The surface that the binder covered was a patch of largely hydrophobic strands, interrupted by an aspartate and bordered by tyrosine-bearing loops and polar helices. It belonged to a YbeY/UPF0054 family metalloprotein from Saprolegniaceae, and the binder was an 80-residue minibinder. All structures and effects on binding described here were inferred by computation, and none was observed experimentally.

The target sequence, possibly one domain of the protein: MVMVNKLLRQHYGGRPLPLGVAKLKAQMNAMLRTLQLPGGQWDAGLLLTTDKHIQSLNRKHRNKDKPTDILSFPNYKVKVQGQLPHMCVESGRYLGDMFISLPYVEAFCVENETTLEERMPILVAHGLVHLMGYDHETDEDFAVMSEVEDALLENYVRHLPPHYRKERPRDSIDTE

The starting binder: DDDMDDLFKILGIDDNKKFKSSEEMLKYVEKAYKKAVKELKDNPDSLSPELVMMLIKRLEVMIVQLKQGNKDVSLSGLQV

Structure prediction before any mutation:
């Protein structure tokens, strides 16, 4: 589920957010389907939030008093990275929560000459892989995590609704 | 202040509470779940409904784990 902190809406003065939340939700759901997690369909939480809120979380839980782009809080501590428990009850199939500071990512996009449209699915894929128990504490762990992220980013588009797929308009025409 | 700490105060959740058994903890968590659901329904403007929804999901996962006999469940997992 993708949600918006009400303080973030106040930050933009009641104007529309600078991204399509419905598209982001569809992208996250497509990524969750691509992961083929055990026991049935899994969900995750994503809260779009402010620099001040994510700084508070970063301070409290990471001992870093500064904003960041994303924080991830897994519900399950796995013995082997990426191997989630088999949860028969649907309400137990919830990976955890992700927090993204939209102003932080927006500033990053300006500085690095990219867009929220390009950056947000990368961050969501990264956060989901963290929720599966991957980390980057060592160079080896980073390489493994990066491979899983890259595979997710390469494959999720096939589960995305067609109207969100910008680069394959002729797939539906090939069978004229 | 942390908005999640404010929610815990409003909902009467003490994340430092200790339990004699997993059954006692399950009853406490189920009561907290019902309170959170009721608060979201009755007072959507007085809380951050997105944070209440996230808390509800964490409580649901905790209830499932407790019912399956997982003893490693802690209320500290609600603090985000």
């Amino acid at each position: 589920m993708v949600m918006v902190n009400k303080l973030l809406r106040q930050h933009y003065g009641g104007r529309p957010l600078p991204l399509g939340v419905a598209k982001l939700k569809a992208q996250m759901n497509a990524m969750l389907r691509t992961l083929q997690l055990p026991g049935g369909q899994w969900d995750a939480g994503l809260l779009l939030t402010t620099d001040k809120h994510i700084q508070s979380l970063n301070r409290k839980h990471r001992n870093k008093d500064k904003p960041t782009d994303i924080l991830s809080f897994p519900n399950y501590k796995v013995k082997v990275q990426g191997q989630l428990p088999h949860m028969c009850v649907e309400s137990g199939r919830y990976l955890g929560d992700m927090f993204i500071s939209l102003p932080y990512v927006e500033a990053f996009c300006v500085e690095n000459e990219t867009t929220l449209e390009e950056r947000m699915p990368i961050l969501v894929a990264h956060g989901l892989v963290h929720l599966m128990g991957y980390d980057h504490e060592t160079d080896e762990d980073f390489a493994v995590m990066s491979e899983v992220e890259d595979a997710l980013l390469e494959n999720y588009v096939r589960h995305l609704p067609p109207h969100y797929r910008k680069e394959r308009p002729r797939d539906s025409i090939d069978t004229e | 202040d942390d908005d999640m700490d404010d929610l815990f105060k409003i909902l009467g959740i003490d994340d430092n509470k200790k339990f004699k058994s997993s059954e006692e903890m399950l009853k406490y968590v189920e009561k907290a779940y019902k309170k959170a659901v009721k608060e979201l329904k009755d007072n959507p403007d007085s809380l951050s409904p997105e944070l209440v929804m996230m808390l509800i999901k964490r409580l649901e996962v905790m209830i499932v784990q407790l019912k399956q006999g997982n003893k490693d469940v802690s209320l500290s997992g609600l603090q985000v």

The binder's third helix supplied most of the starting interface. Its E50, M53 and M54 lay on the target's strands, its R58 paired with target D97, and its K57, V61, V64 and Q65 reached the neighbouring loops. Each round mutated the baseline, meaning the best design up to that point, and was judged against it.

In the first round, predicted binding after K57->Q was far worse than that of the baseline. Like the lysine, the glutamine rested against target M1 and Y94, but farther along the third helix, binder V61 lost target Y76 and binder V64 lost target G92. A new salt bridge from binder D15 to target K60 did not compensate. The lysine's length or charge may have helped to seat the helix.

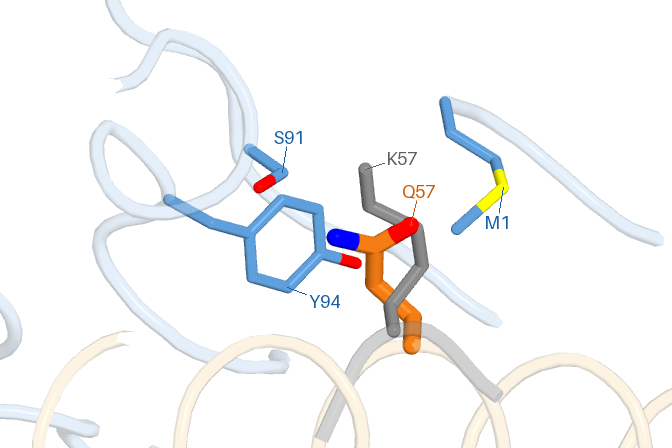
K57->Q beside target M1, S91 and Y94, with the old side chain in gray, the new one in orange and target residues in blue. The close-ups each come from a single predicted structure, whose polar contacts are dashed; the text goes by what most predictions agree on, which may be fewer bonds.

The takeaway for K57->R + R58->L + Q65->R was that modelled binding deteriorated sharply. These third-helix positions had provided packing against target M1, Y94 and Y76 and the salt bridge to target D97, and the variant could not be placed reliably on the target. Depriving the aspartate of its partner was a plausible cause, although the three mutations could not be separated.

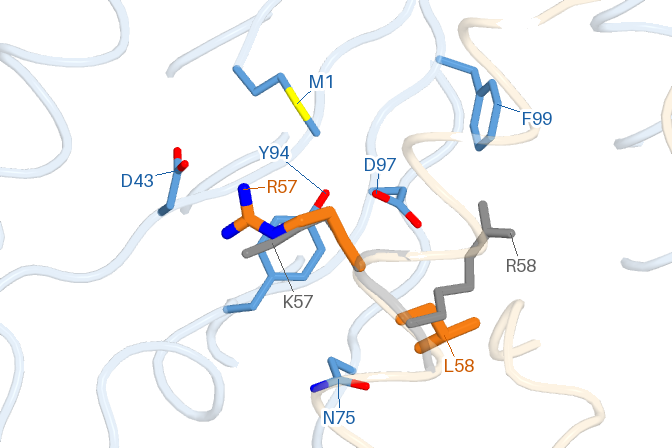
K57->R and R58->L, shown with target M1, Y94, D97 and F99.

Binding after L51->Q was predicted to be reduced. The leucine, also in the third helix, had only grazed target L47 and H53, whereas the glutamine formed a hydrogen bond to that histidine. Binder D15 and Q79 gained contacts with target K60 and F99, respectively, but the binder's own L47 lost its backbone hydrogen bond to target K6. The added contacts apparently did not repay the disturbance.

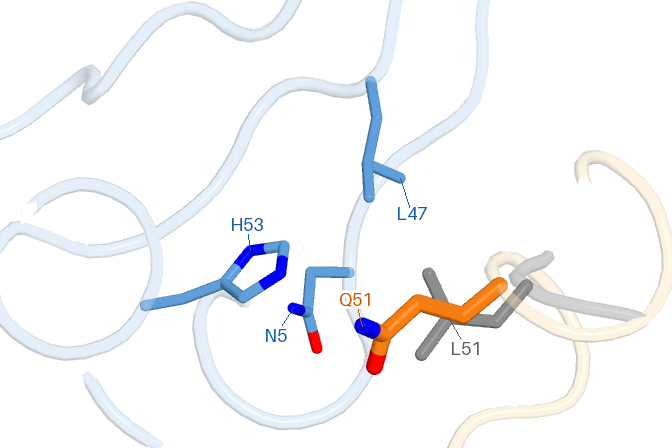
L51->Q near target N5, L47 and H53.

With D5->E + E60->A + V61->I, binding was expected to be much poorer, and no dependable bound arrangement emerged. Binder D5, in the first helix, had merely brushed target K60, as binder E60 had brushed target S91. Binder V61, however, had nestled among target N75, Y76 and Y94, making the bulkier isoleucine a reasonable but unproven suspect.

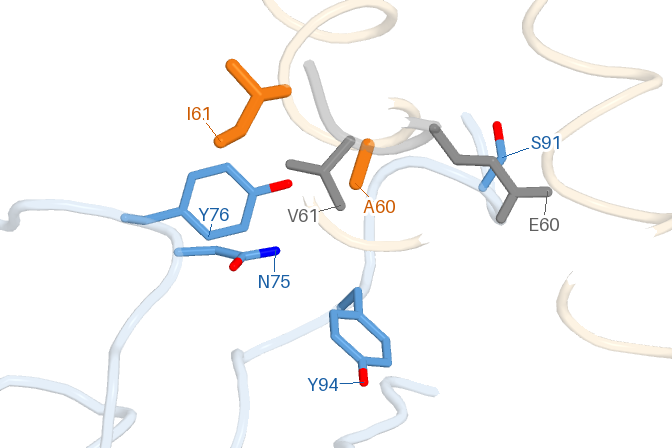
V61->I and E60->A, shown with target N75, Y76, S91 and Y94.

The Q79->S variant had a computed affinity that roughly matched the baseline's. In the binder's C-terminal tail, the glutamine had made glancing contact with target K60 and H61, and the smaller serine settled against that histidine. The closer fit brought no clear advantage, and the starting design remained the baseline.

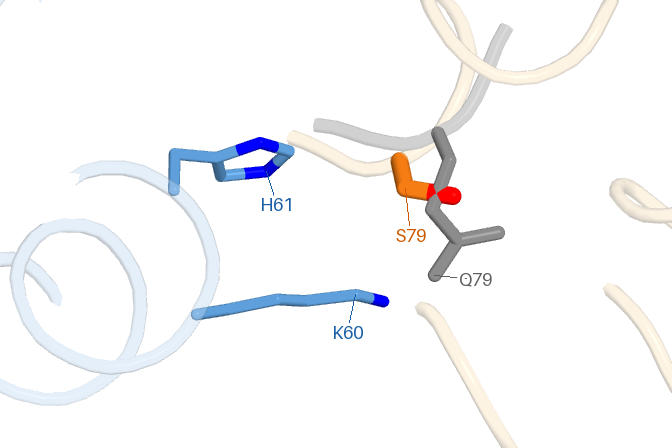
Q79->S beside target K60 and H61.

For V61->L, predicted affinity was severely compromised. The valine had touched target N75, Y76 and Y94, while the leucine kept N75 and reached G92 but gave up both tyrosines. Binder V64 also left target G92, and binder E50 lost its hydrogen bond to the backbone of target K6, though binder Q79 gained one to target K60. The niche seemed to require a particular shape as well as hydrophobicity.

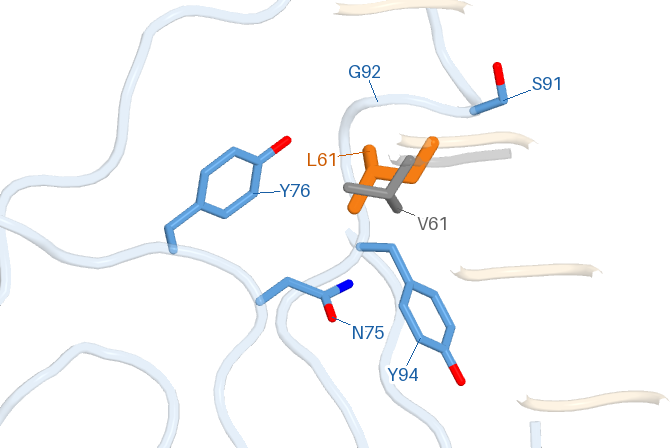
V61->L among target N75, Y76, G92 and Y94.

Modelled binding after K57->M fell far below that of the baseline. Where the lysine had lain against target M1 and Y94, the methionine variant yielded no trustworthy complex. Methionine offers a flexible, unbranched chain without a charge, so the result suggested that nonpolar packing was only part of the lysine's contribution.

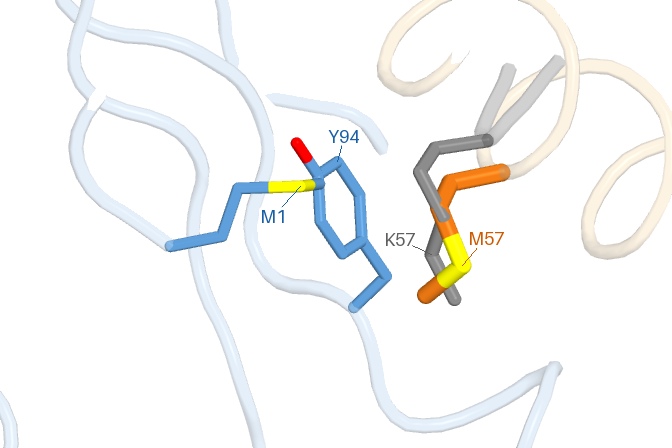
K57->M with target M1 and Y94.

The verdict on K57->V was a steep deterioration in predicted binding, again without a reliable placement. Valine is short, branches close to the backbone and is less favorable in helices. It probably could neither span the distance to target M1 and Y94 nor replace the lysine's charged tip.

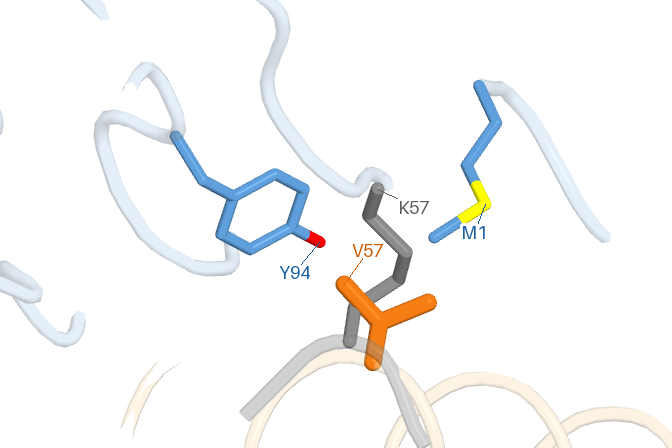
K57->V with target M1 and Y94.

Binding after K57->T + R58->Y + Q79->L was computed to be greatly reduced. The mutations removed the lysine that lay on target M1 and Y94, the arginine that paired with target D97, and a tail glutamine that skimmed target K60 and H61. The complex was too uncertain for new contacts to be read, and no single mutation could be blamed, although the loss agreed with every earlier replacement of binder K57.

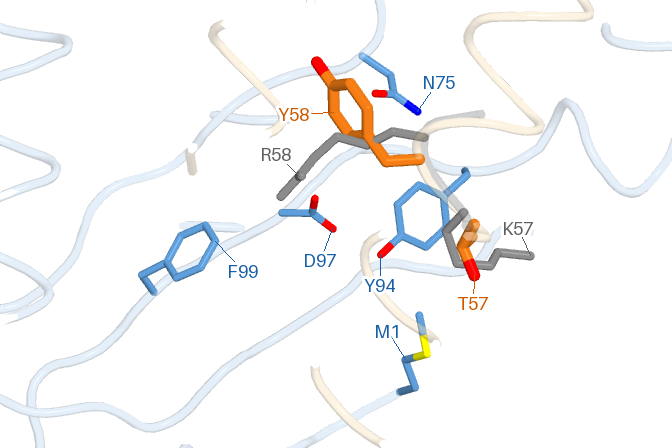
R58->Y and K57->T, shown with target M1, Y94, D97 and F99.

Once S48->D was made, binding was expected to be poorer. In the loop before the third helix, the serine had lightly touched target K6, and the aspartate brushed target V4 and N5 as well. Binder L47 and E50 both lost their hydrogen bonds to target K6, while binder E50 and K57 found new ones to the backbones of target V4 and S91, respectively. An acid placed near a lysine thus formed no salt bridge and seemed instead to unsettle the existing bonds.

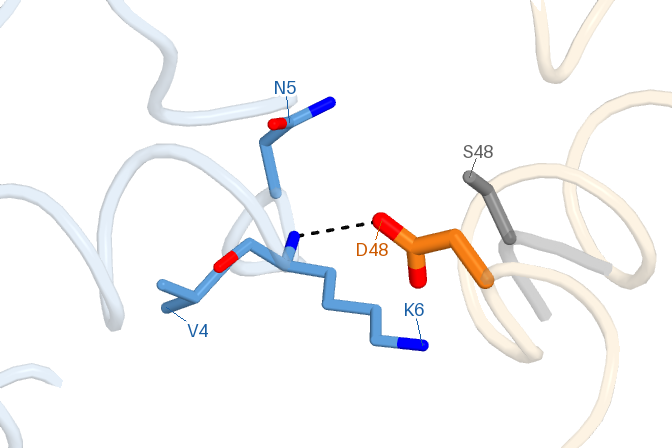
S48->D alongside target V4, N5 and K6.

The E60->R variant showed increased predicted affinity relative to the baseline. The glutamate, in the third helix, had scarcely reached target S91, whereas the arginine packed against it. Greater reach toward this target loop may have explained the gain, perhaps helped by the reversal of charge, although no new salt bridge appeared. This variant became the baseline.

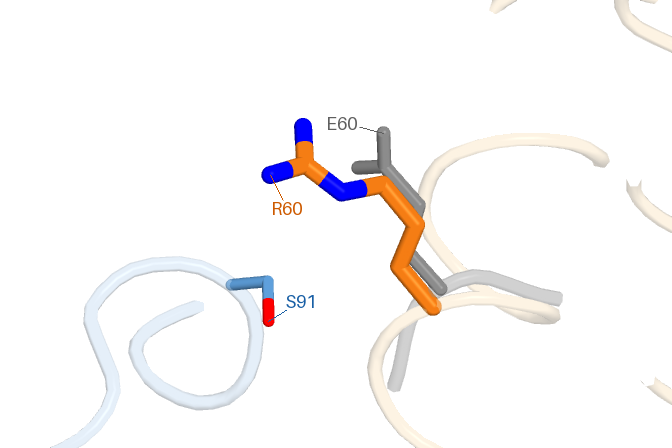
E60->R next to target S91.

For D3->L + V64->A + Q79->S, computed affinity was improved. Binder position 3, in the first helix, had no lasting target contact before or after. The alanine at 64 only skimmed target M87, V89, S91 and G92, on which the valine had rested, and the serine at 79 kept a backbone hydrogen bond to target H61 while releasing target K60.

Meanwhile, binder Q68 gained hydrogen bonds to the backbones of target H86 and C88, and binder S46 gained a backbone hydrogen bond to target K6. The smaller alanine may have let the end of the helix approach the target loop, but its effect was not isolated. All three mutations joined R60 in the baseline.

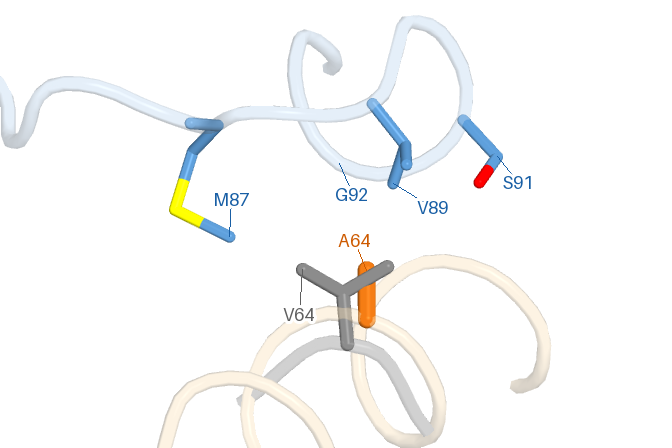
V64->A facing target M87, V89, S91 and G92.

Predicted binding after R60->M + V61->I + S79->A was far worse than that of this new baseline. The methionine made only slight contact with target S91, the isoleucine held target N75 and Y94 but lost Y76, and binder M53 parted from target M1. The alanine preserved the backbone hydrogen bond to target H61. Suspicion therefore fell on the two helix mutations, particularly since leucine at 61 had lost the same tyrosine.

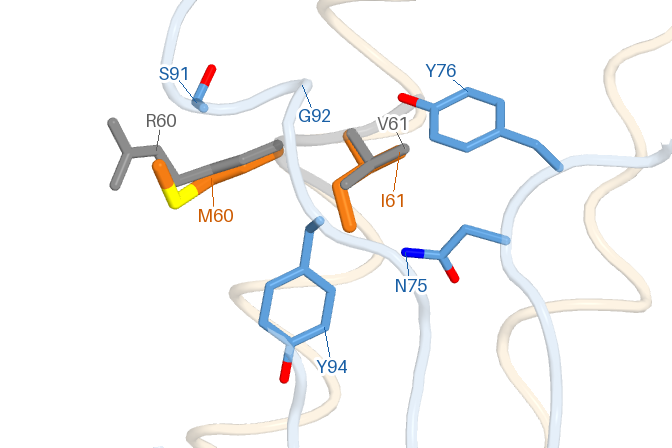
V61->I and R60->M, shown with target N75, Y76, S91 and Y94.

The upshot of L47->I + R60->Y + Q68->R was that modelled binding deteriorated greatly. In the binder's loop, the isoleucine retained a faint contact with target K6 but not L7, and neighbouring S46 lost its hydrogen bond to that lysine. The tyrosine hardly engaged target S91. The arginine at 68 kept the glutamine's contacts with target H86 and M87 but not its bond to C88, perhaps because an amide can both donate and accept hydrogen bonds while arginine's side chain only donates. Any of these losses could have contributed.

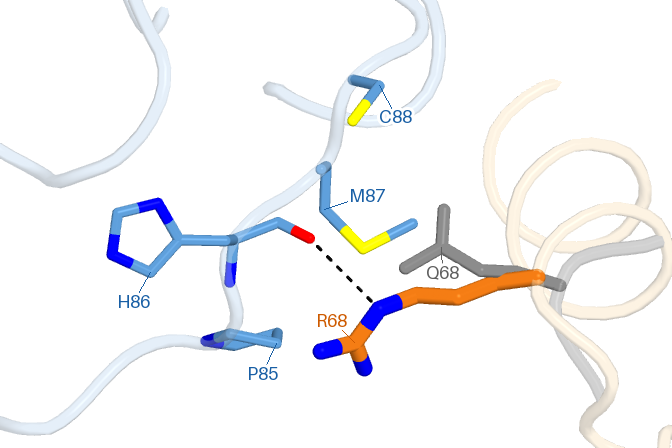
Q68->R against target P85, H86, M87 and C88.

Binding after D5->T + M53->R + V80->A was predicted to be essentially unchanged. The threonine gave up a salt bridge that binder D5 had by then formed with target K60, the arginine kept target M3 but lost M1, and the terminal alanine kept target F73 but lost F99. The contacts did not explain why these losses cost so little. The mutations were not carried forward.

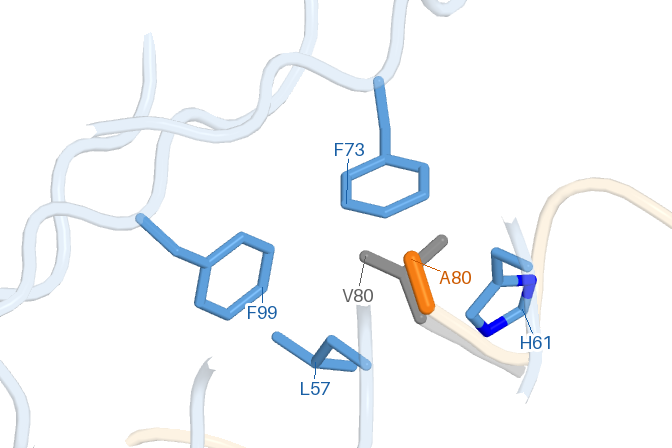
V80->A near target L57, H61, F73 and F99.

With S79->P in place, binding was expected to be poorer. Proline, which lacks a backbone NH and restricts the chain, lost the serine's backbone hydrogen bond to target H61 and lay on target F73 and F99 instead. Binder L78 took over the bond to the histidine and binder V80 left target F73, suggesting that the tail had slipped by one residue. New hydrogen bonds from binder R58 to the backbones of target F73 and P74 did not make up the difference.

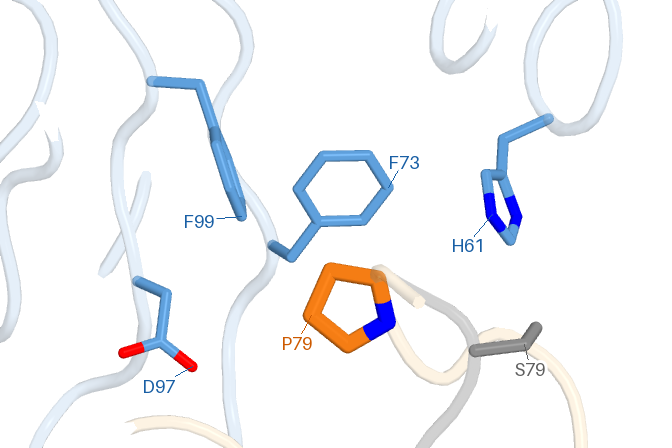
S79->P with target H61, F73, D97 and F99, the old binder being superimposed on the new pose.

The best design overall carried D3->L + E60->R + V64->A + Q79->S. Its predicted binding was far better than that of the starting binder, and its interface was modelled with confidence.

Its sequence: DDLMDDLFKILGIDDNKKFKSSEEMLKYVEKAYKKAVKELKDNPDSLSPELVMMLIKRLRVMIAQLKQGNKDVSLSGLSV

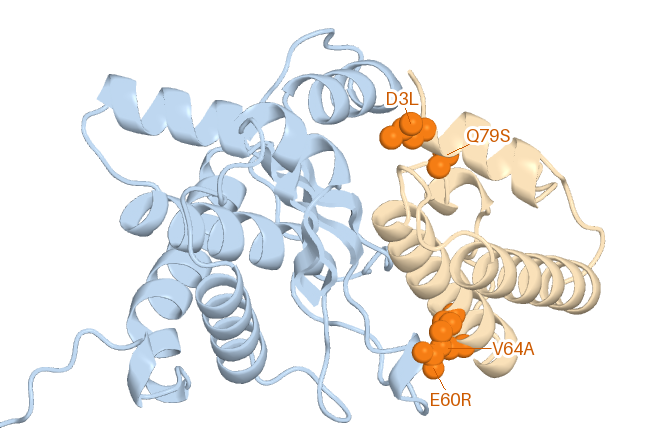
The whole final complex, with the target in pale blue, the binder in pale orange and the side chains that differ from the start as orange spheres.

Taken together, the predictions favored a binder whose third helix laid E50, M53 and M54 across the target's strands and offered R58 to target D97, although none of these was mutated alone. The clearest preferences were for a long, charged lysine at binder position 57, against target M1 and Y94, and a compact valine at 61, among target N75, Y76 and Y94. Along the target loop from H86 to G92, they favored arginine at binder position 60 and, on the evidence of combined mutations only, a small residue at 64 and a hydrogen-bonding glutamine at 68. Backbone hydrogen bonds with target K6 and H61 secured the margins, while binder positions 5, 53 and 80 tolerated a joint change. The binder changes that the predictions disfavored were replacing K57, enlarging V61, and introducing aspartate at 48, glutamine at 51 or proline at 79, even where these created new contacts.